Student: The target is the bacterial cell division protein ZapA: MSREIEVQITGKKFVFQLADDVQPEEFLQVVEYVENKINKIKSRMNELDSLKLGLLTSINIAQDLFSLKKENEKLAQILGRIDTLLSPESEDGKLTVSLSS

The starting nanobody is: EVQLLESGGGLVQPGGSLRLSCAASGRTSSIKAYGWFRQAPGKGREFVATISTRTTLTYYGDSVKGRFTISRDNSKNTAYLQMNSLRAEDTAVYYCAANDGEDGVSISESGYAYWGQGTQVTVSS

Predicted complex (target, then binder):
């Protein structure tokens, strides 16, 4: 069952429907993250209308997402290097250690 | 370190109002959120309200929504809880809490690193 949550964002009240697998605390952290991004854009730019502000905020969040995706790719490469270094000697044709996520 | 000192508790009749204050001292620039919790006799500690120091985000427990208002004044390093339309079930020790972690606001006790000593609120006819 969905649950309603009332939060204040940019000084205005909003009501959201949360899916059962979304914890209220996690959602509150997402909301604070978004408003913090909005505030940073406002501090750097003059007289943005709501559409431009929303678009710039969305792009900024997407940049964070893609940066995190790149970091995850680097971590996967590091784990691959560790897996290669942990490969056993090829004596007696034995043992490969595989790491999977 | 952060120290928290609550004030404003007392005895009030049902339907009345009280305003609690929570003055922070020490390394207060690190505070990212304030929270209010309460504990009635023989019960566990219940989340009341939380406020971000960085944004306008506020959130309330269901039992107090519409009656209580959390606010803060960062220049005074103080959080407030305005309690209106008080009921007997609001009788409890009220605790101020603060979080200096980047996660900010929380509805759980474990989300707050610093706690005040509590202030008693008693609602009785």
């Amino acid at each position: 069952m969905s649950r309603e949550i009332e939060v204040q964002i940019t000084g205005k009240k909003f009501v959201f429907q949360l899916a059962d697998d979304v914890q209220p605390e996690e959602f509150l952290q997402v909301v604070e993250y978004v408003e913090n991004k909005i505030n940073k854009i406002k501090s750097r730019m003059n007289e943005l209308d709501s559409l431009k502000l929303g678009l710039l905020t969305s792009i900024n969040i997407a940049q964070d997402l893609f940066s995190l995706k790149k970091e995850n790719e680097k971590l996967a490469q590091i784990l691959g290097r560790i897996d290669t270094l942990l490969s056993p000697e090829s004596e007696d044709g034995k043992l490969t250690v595989s790491l999977s996520s | 370190e952060v120290q928290l000192l609550e004030s404003g508790g007392g005895l009030v009749q049902p339907g009345g109002s009280l305003r609690l204050s929570c003055a922070a001292s020490g390394r207060t620039s690190s505070i990212k959120a304030y929270g209010w919790f309460r504990q009635a006799p023989g019960k566990g500690r219940e989340f009341v309200a939380t406020i971000s120091t960085r944004t306008t985000l506020t959130y309330y427990g269901d039992s107090v929504k519409g009656r209580f208002t959390i606010s803060r004044d960062n220049s005074k390093n103080t959080a407030y809880l305005q309690m209106n339309s008080l009921r007997a079930e609001d009788t409890a020790v009220y605790y101020c809490a603060a979080n200096d972690g980047e996660d900010g606001v929380s509805i759980s006790e474990s989300g707050y690193a610093y706690w005040g000593q509590g202030t008693q609120v008693t609602v009785s006819s």

How does it sit?

Tutor: Every structure and binding effect here is computed, not measured. With each chain numbered sequentially, the binder's CDR2 loop spans a target helix and strand. Its Ser52 hydrogen-bonds to ZapA's Glu32, Arg54 forms a salt bridge there, and Thr55, Thr56, Leu57 and Tyr59 settle alongside. In CDR3, Asp103 meets ZapA's Gln29, while Ser106 and Ile107 meet its Glu25. All mutations are in the binder, and each candidate is compared with the parent sequence, the best so far.

Student: Quick check on Thr55 to Ser with Thr56 to Ser: gain, loss, or wash?

Tutor: A predicted loss. Thr55 rests against ZapA's Glu32, Glu35 and Asn36, while Thr56 hydrogen-bonds to its Glu35 and Thr10 backbone. Serine keeps the hydroxyl but drops a methyl, so packing may suffer, though the candidate has no reliable placement to inspect.

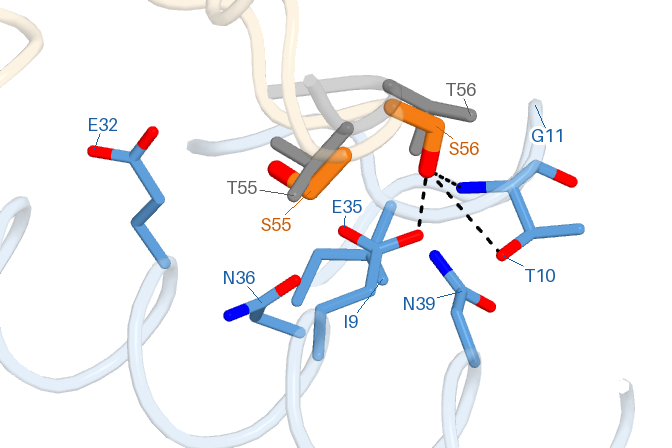
Thr55 to Ser and Thr56 to Ser, with old side chains gray, new ones orange, and target residues, including Thr10, Glu32 and Glu35, blue. Throughout, dashed lines are the polar contacts of just the one model drawn; the text follows the consensus of the predictions, so the two can differ.

Student: Is the effect of Thr56 to Val with Leu57 to Phe positive, negative, or null?

Tutor: Strongly negative for predicted affinity, with no dependable binding arrangement. Valine lacks Thr56's hydroxyl, and phenylalanine may crowd Leu57's space among ZapA's Val7, Leu28, Val31 and Glu32.

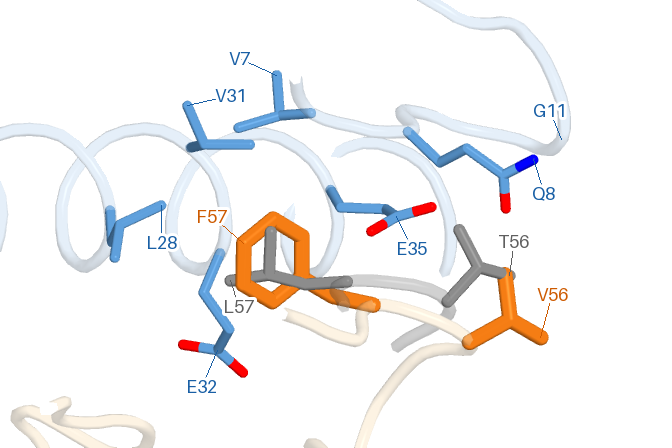
Thr56 to Val and Leu57 to Phe near target Val7, Leu28, Val31 and Glu35.

Student: After Thr58 to Ile and Ser108 to Asn, does it bind more or less avidly?

Tutor: Much more avidly, by prediction, and this becomes the parent sequence. Thr58 only grazes ZapA's strand, whereas Ile58 packs against its Gln8 and forms a backbone-to-backbone hydrogen bond with it. Isoleucine favors extended backbones, which may encourage that pairing. Position 108 skims ZapA's Glu25 either way, so the contacts point toward Ile58 without isolating it.

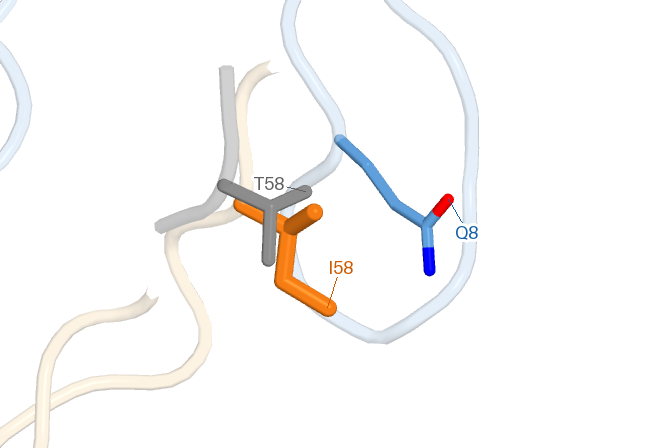
Thr58 to Ile beside target Gln8.

Student: Real talk, is Ser52 to Tyr with Thr56 to Ser bad news for binding?

Tutor: Yes, predicted binding suffers badly, and the docking is uncertain. Tyrosine may be too large to reproduce Ser52's hydrogen bond to ZapA's Glu32, while trimming Thr56 may loosen its fit against target Thr10 and Glu35.

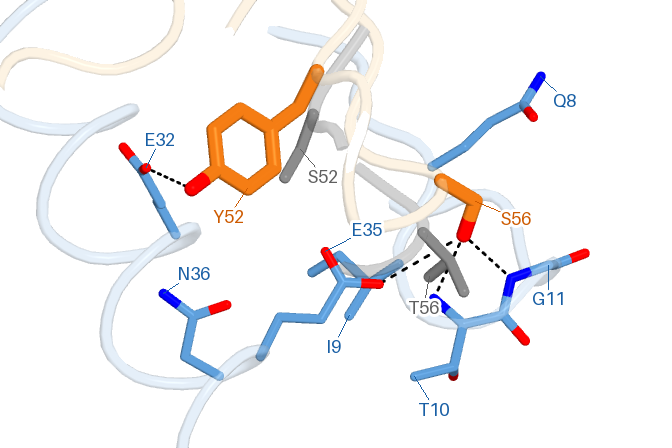
Ser52 to Tyr and Thr56 to Ser near target Thr10, Glu32 and Glu35.

Student: Ser52 to Pro with Arg54 to Lys: gain, loss, or wash?

Tutor: A computed loss. The hydrogen bond and salt bridge to ZapA's Glu32 both disappear. Proline has no hydroxyl, and lysine, though still positive, merely brushes target Asn39. Added packing between Leu57 and ZapA's Leu28 apparently cannot compensate.

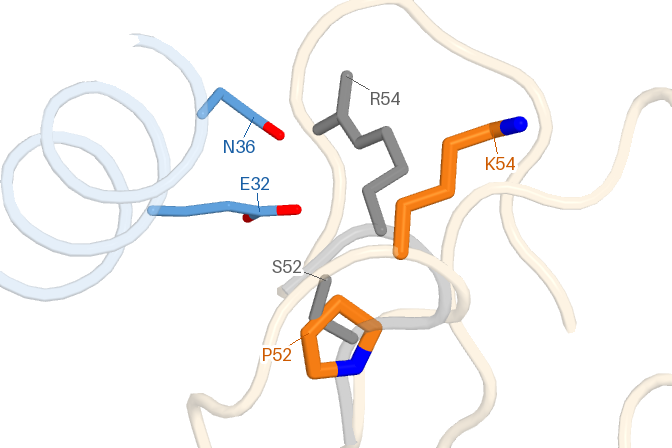
Ser52 to Pro and Arg54 to Lys near target Glu32 and Asn36.

Student: Is Thr55 to Leu with Tyr59 to Phe positive, negative, or null for affinity?

Tutor: Strongly negative in the prediction. Tyr59 lies against ZapA's Ile5, Glu6 and Leu28, and phenylalanine removes its hydroxyl. Leucine may fit poorly in Thr55's polar surroundings. Without a trustworthy complex, either explanation is tentative.

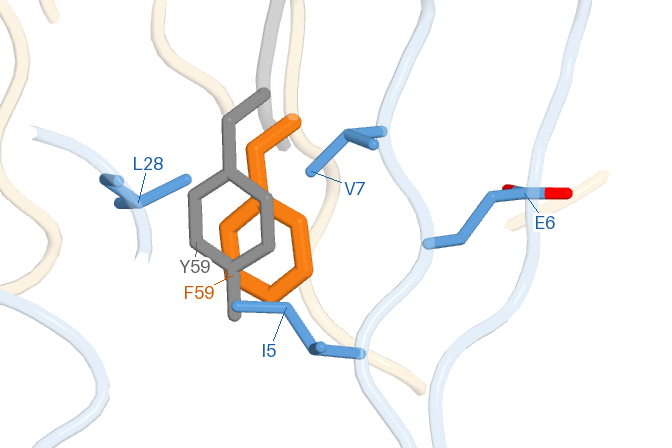
Tyr59 to Phe near target Ile5, Glu6 and Leu28.

Student: After Thr55 to Asn and Ile58 to Thr, is binding more or less avid?

Tutor: Far less avid, as modelled, with no clear placement. Reverting position 58 may undo the pairing with ZapA's Gln8, but asparagine could also disturb Thr55's fit against the target helix.

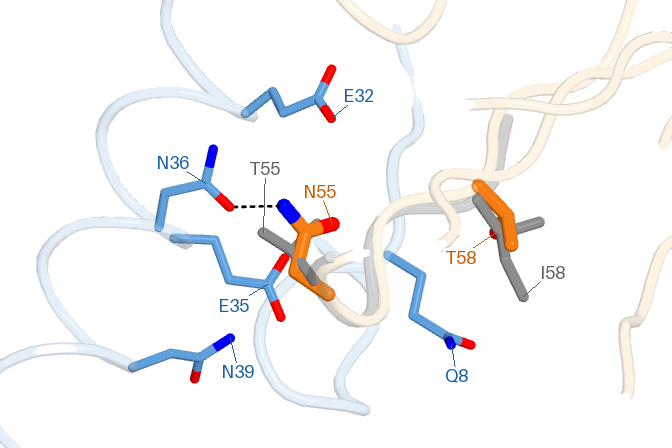
Thr55 to Asn and Ile58 to Thr near target Gln8, Glu32 and Glu35.

Student: Is Ser106 to Tyr with Asn108 to Ser bad news?

Tutor: No, good news: predicted binding rises, and both mutations join Ile58 in the parent sequence. Position 106 trades its hydrogen bond to ZapA's Glu25 for packing, while the restored Ser108 bonds to that glutamate through backbone and side chain. The two may complement each other. Elsewhere, Thr55 gains a hydrogen bond to target Glu32, Ile107 reaches target Pro24, and Val105's backbone bond moves from target Glu32 to Gln29.

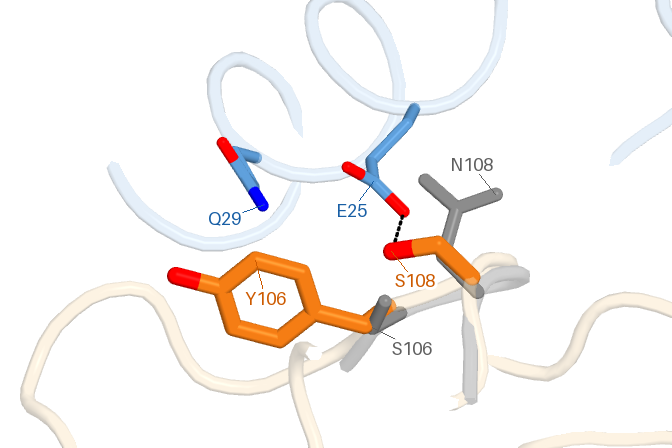
Ser106 to Tyr and Asn108 to Ser near target Glu25 and Gln29.

Student: Quick check on Thr55 to Asn with Leu57 to Met: gain, loss, or wash?

Tutor: A large predicted loss, leaving the geometry unresolved. Asparagine may not preserve Thr55's bond to ZapA's Glu32, and flexible methionine may fill Leu57's largely hydrophobic site less snugly.

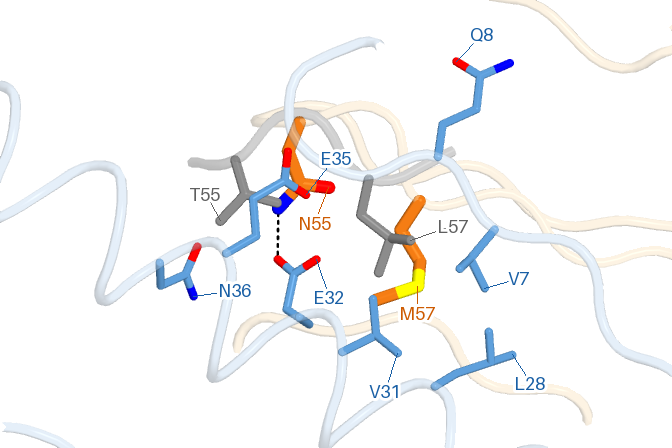
Thr55 to Asn and Leu57 to Met near target Val7, Leu28, Val31 and Glu32.

Student: Is the effect of Ile58 to Asn with Tyr59 to Phe positive, negative, or null?

Tutor: Strongly negative for computed affinity. Asn58 loses the backbone bond and packing with ZapA's Gln8, while Phe59 keeps target Ile5 and Leu28 but loses Glu6. Thr56 shifts its packing from target Thr10 to Gly11 and gains bonds to Gln8 and Gly11, which seemingly cannot replace the earlier strand contacts.

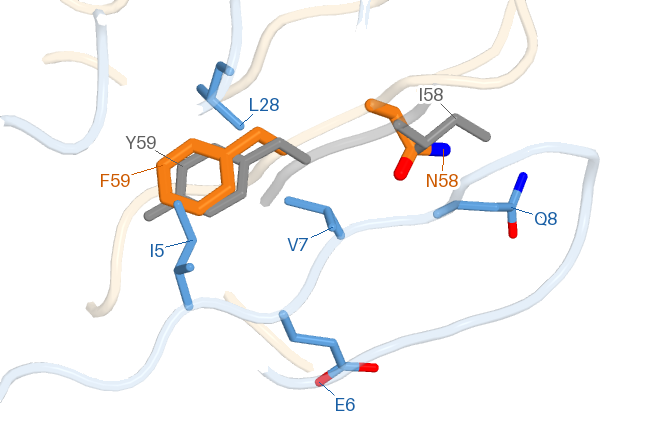
Ile58 to Asn and Tyr59 to Phe near target Ile5, Glu6, Gln8 and Leu28.

Student: After Ser52 to Glu and Val105 to Ile, does it bind more or less avidly?

Tutor: Far less avidly, the prediction suggests, and no convincing complex emerges. Glu52 would replace a hydrogen bond donor with a negative charge beside ZapA's Glu32, probably repelling it. Isoleucine may also crowd Val105's contact with target Leu28.

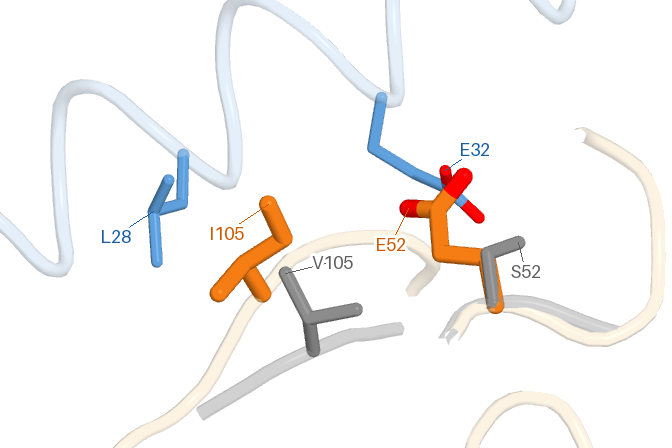
Ser52 to Glu and Val105 to Ile, overlaid on the parent's pose, near target Leu28 and Glu32.

Student: Frankly, is Tyr59 to Trp with Tyr106 to Ser bad news?

Tutor: Yes, expected binding falls sharply. Tryptophan may be too bulky against ZapA's Ile5 and Leu28, and serine removes the ring resting on its Glu25. The new contacts are too uncertain to distinguish these possibilities.

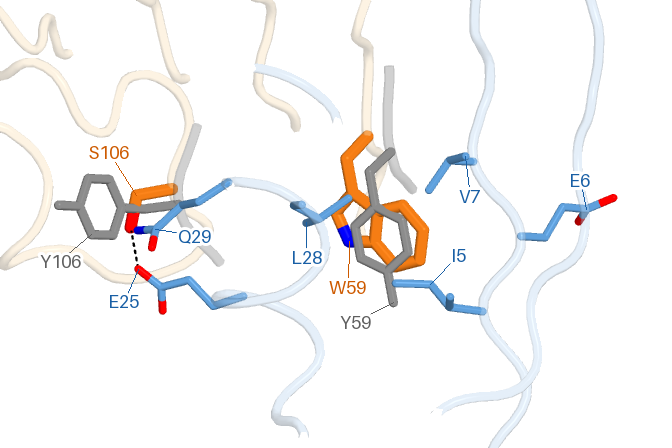
Tyr59 to Trp and Tyr106 to Ser near target Ile5, Glu25 and Leu28.

Student: Thr56 to Pro with Ile107 to Leu: gain, loss, or wash?

Tutor: A large modelled loss, without a settled pose. Proline lacks both the hydroxyl and the backbone NH that Thr56 can offer ZapA's Glu35. Leucine's different branching may also upset Ile107's fit against target Pro24, Glu25 and Leu28.

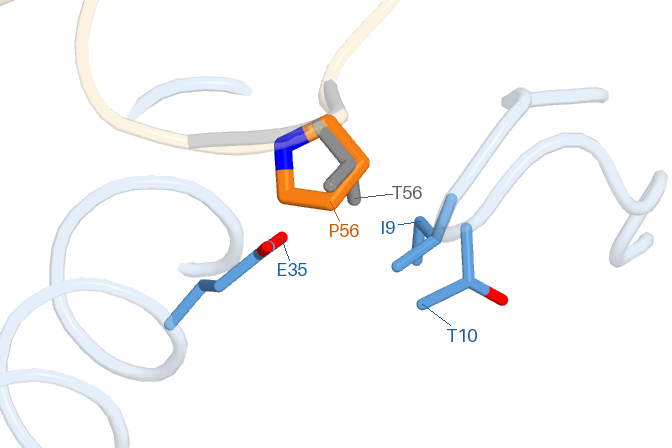
Thr56 to Pro, overlaid on the parent's pose, near target Ile9, Thr10 and Glu35.

Student: Is Arg54 to Asn with Val105 to Glu positive, negative, or null?

Tutor: Strongly negative for predicted affinity, and the placement is doubtful. Asparagine cannot keep the salt bridge to ZapA's Glu32, and glutamate puts charge where Val105 meets its Leu28. Both make the binder more negative, which probably suits this acidic helix poorly.

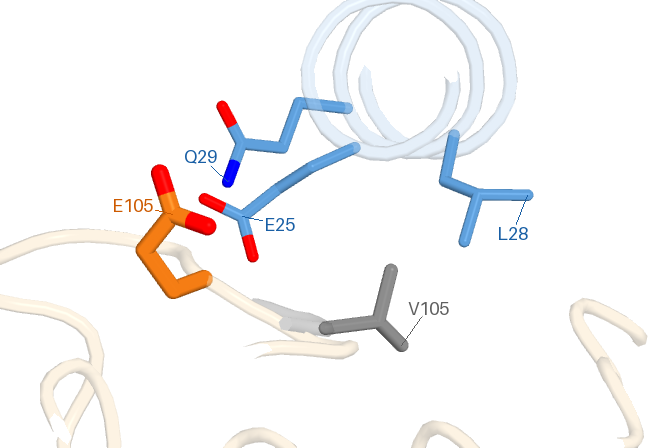
Val105 to Glu, overlaid on the parent's pose, near target Glu25, Leu28 and Gln29.

Student: After Leu57 to Ile and Ile58 to Val, is binding more or less avid?

Tutor: Less avid, by prediction. Val58 preserves the backbone bond and packing with ZapA's Gln8. Ile57 keeps target Val31 and gains Ile9 but gives up Val7, Leu28 and Glu32. That suggests leucine's shape matters, though valine may contribute to the drop.

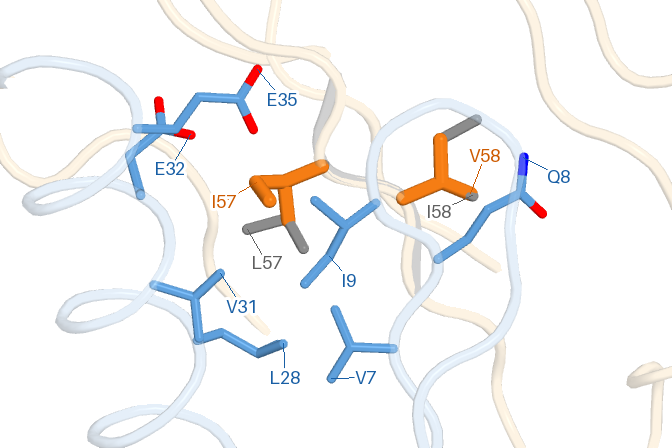
Leu57 to Ile and Ile58 to Val near target Val7, Gln8, Ile9, Leu28 and Val31.

Student: Real talk, is Ile58 to Leu with Ser108 to Val bad news?

Tutor: Yes, computed binding suffers greatly, and the binder cannot be placed reliably. Leucine lacks the beta branching that may support pairing with ZapA's Gln8, and valine has no hydroxyl for its Glu25.

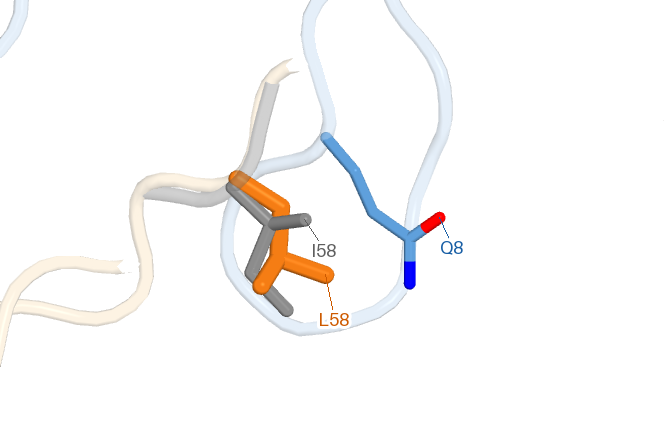
Ile58 to Leu beside target Gln8.

Student: Which design comes out best overall?

Tutor: The one differing from the start by Thr58 to Ile and Ser106 to Tyr: EVQLLESGGGLVQPGGSLRLSCAASGRTSSIKAYGWFRQAPGKGREFVATISTRTTLIYYGDSVKGRFTISRDNSKNTAYLQMNSLRAEDTAVYYCAANDGEDGVYISESGYAYWGQGTQVTVSS

It is predicted to bind far better than the starting design, with moderate confidence in its interface.

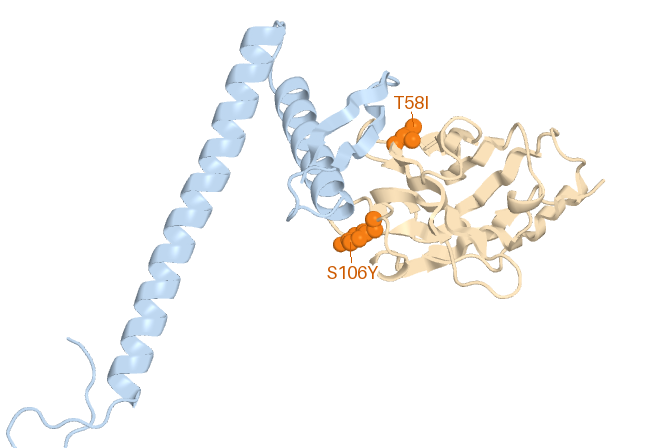
The final complex, with ZapA pale blue, the binder pale orange, and its Ile58 and Tyr106 side chains as orange spheres.

Student: So what does this target want from a binder?

Tutor: The predictions favor small hydroxyl-bearing residues and a positive charge facing ZapA's acidic helix: binder Ser52, Arg54 and Thr55 at its Glu32, Thr56 at its Glu35, and Ser108 at its Glu25. They favor Leu57 and Tyr59 on the hydrophobic surface between helix and strand, with beta-branched Ile58 pairing with target Gln8. In CDR3, nonpolar Val105 and Ile107 and aromatic Tyr106 cover the start of the helix.

Because the mutations come in pairs, individual preferences remain inferences. Still, the predictions argue against adding negative charge near the glutamates, putting proline or extra bulk at the small CDR2 positions, or assuming that a similar side chain will do anywhere from binder position 55 to 59.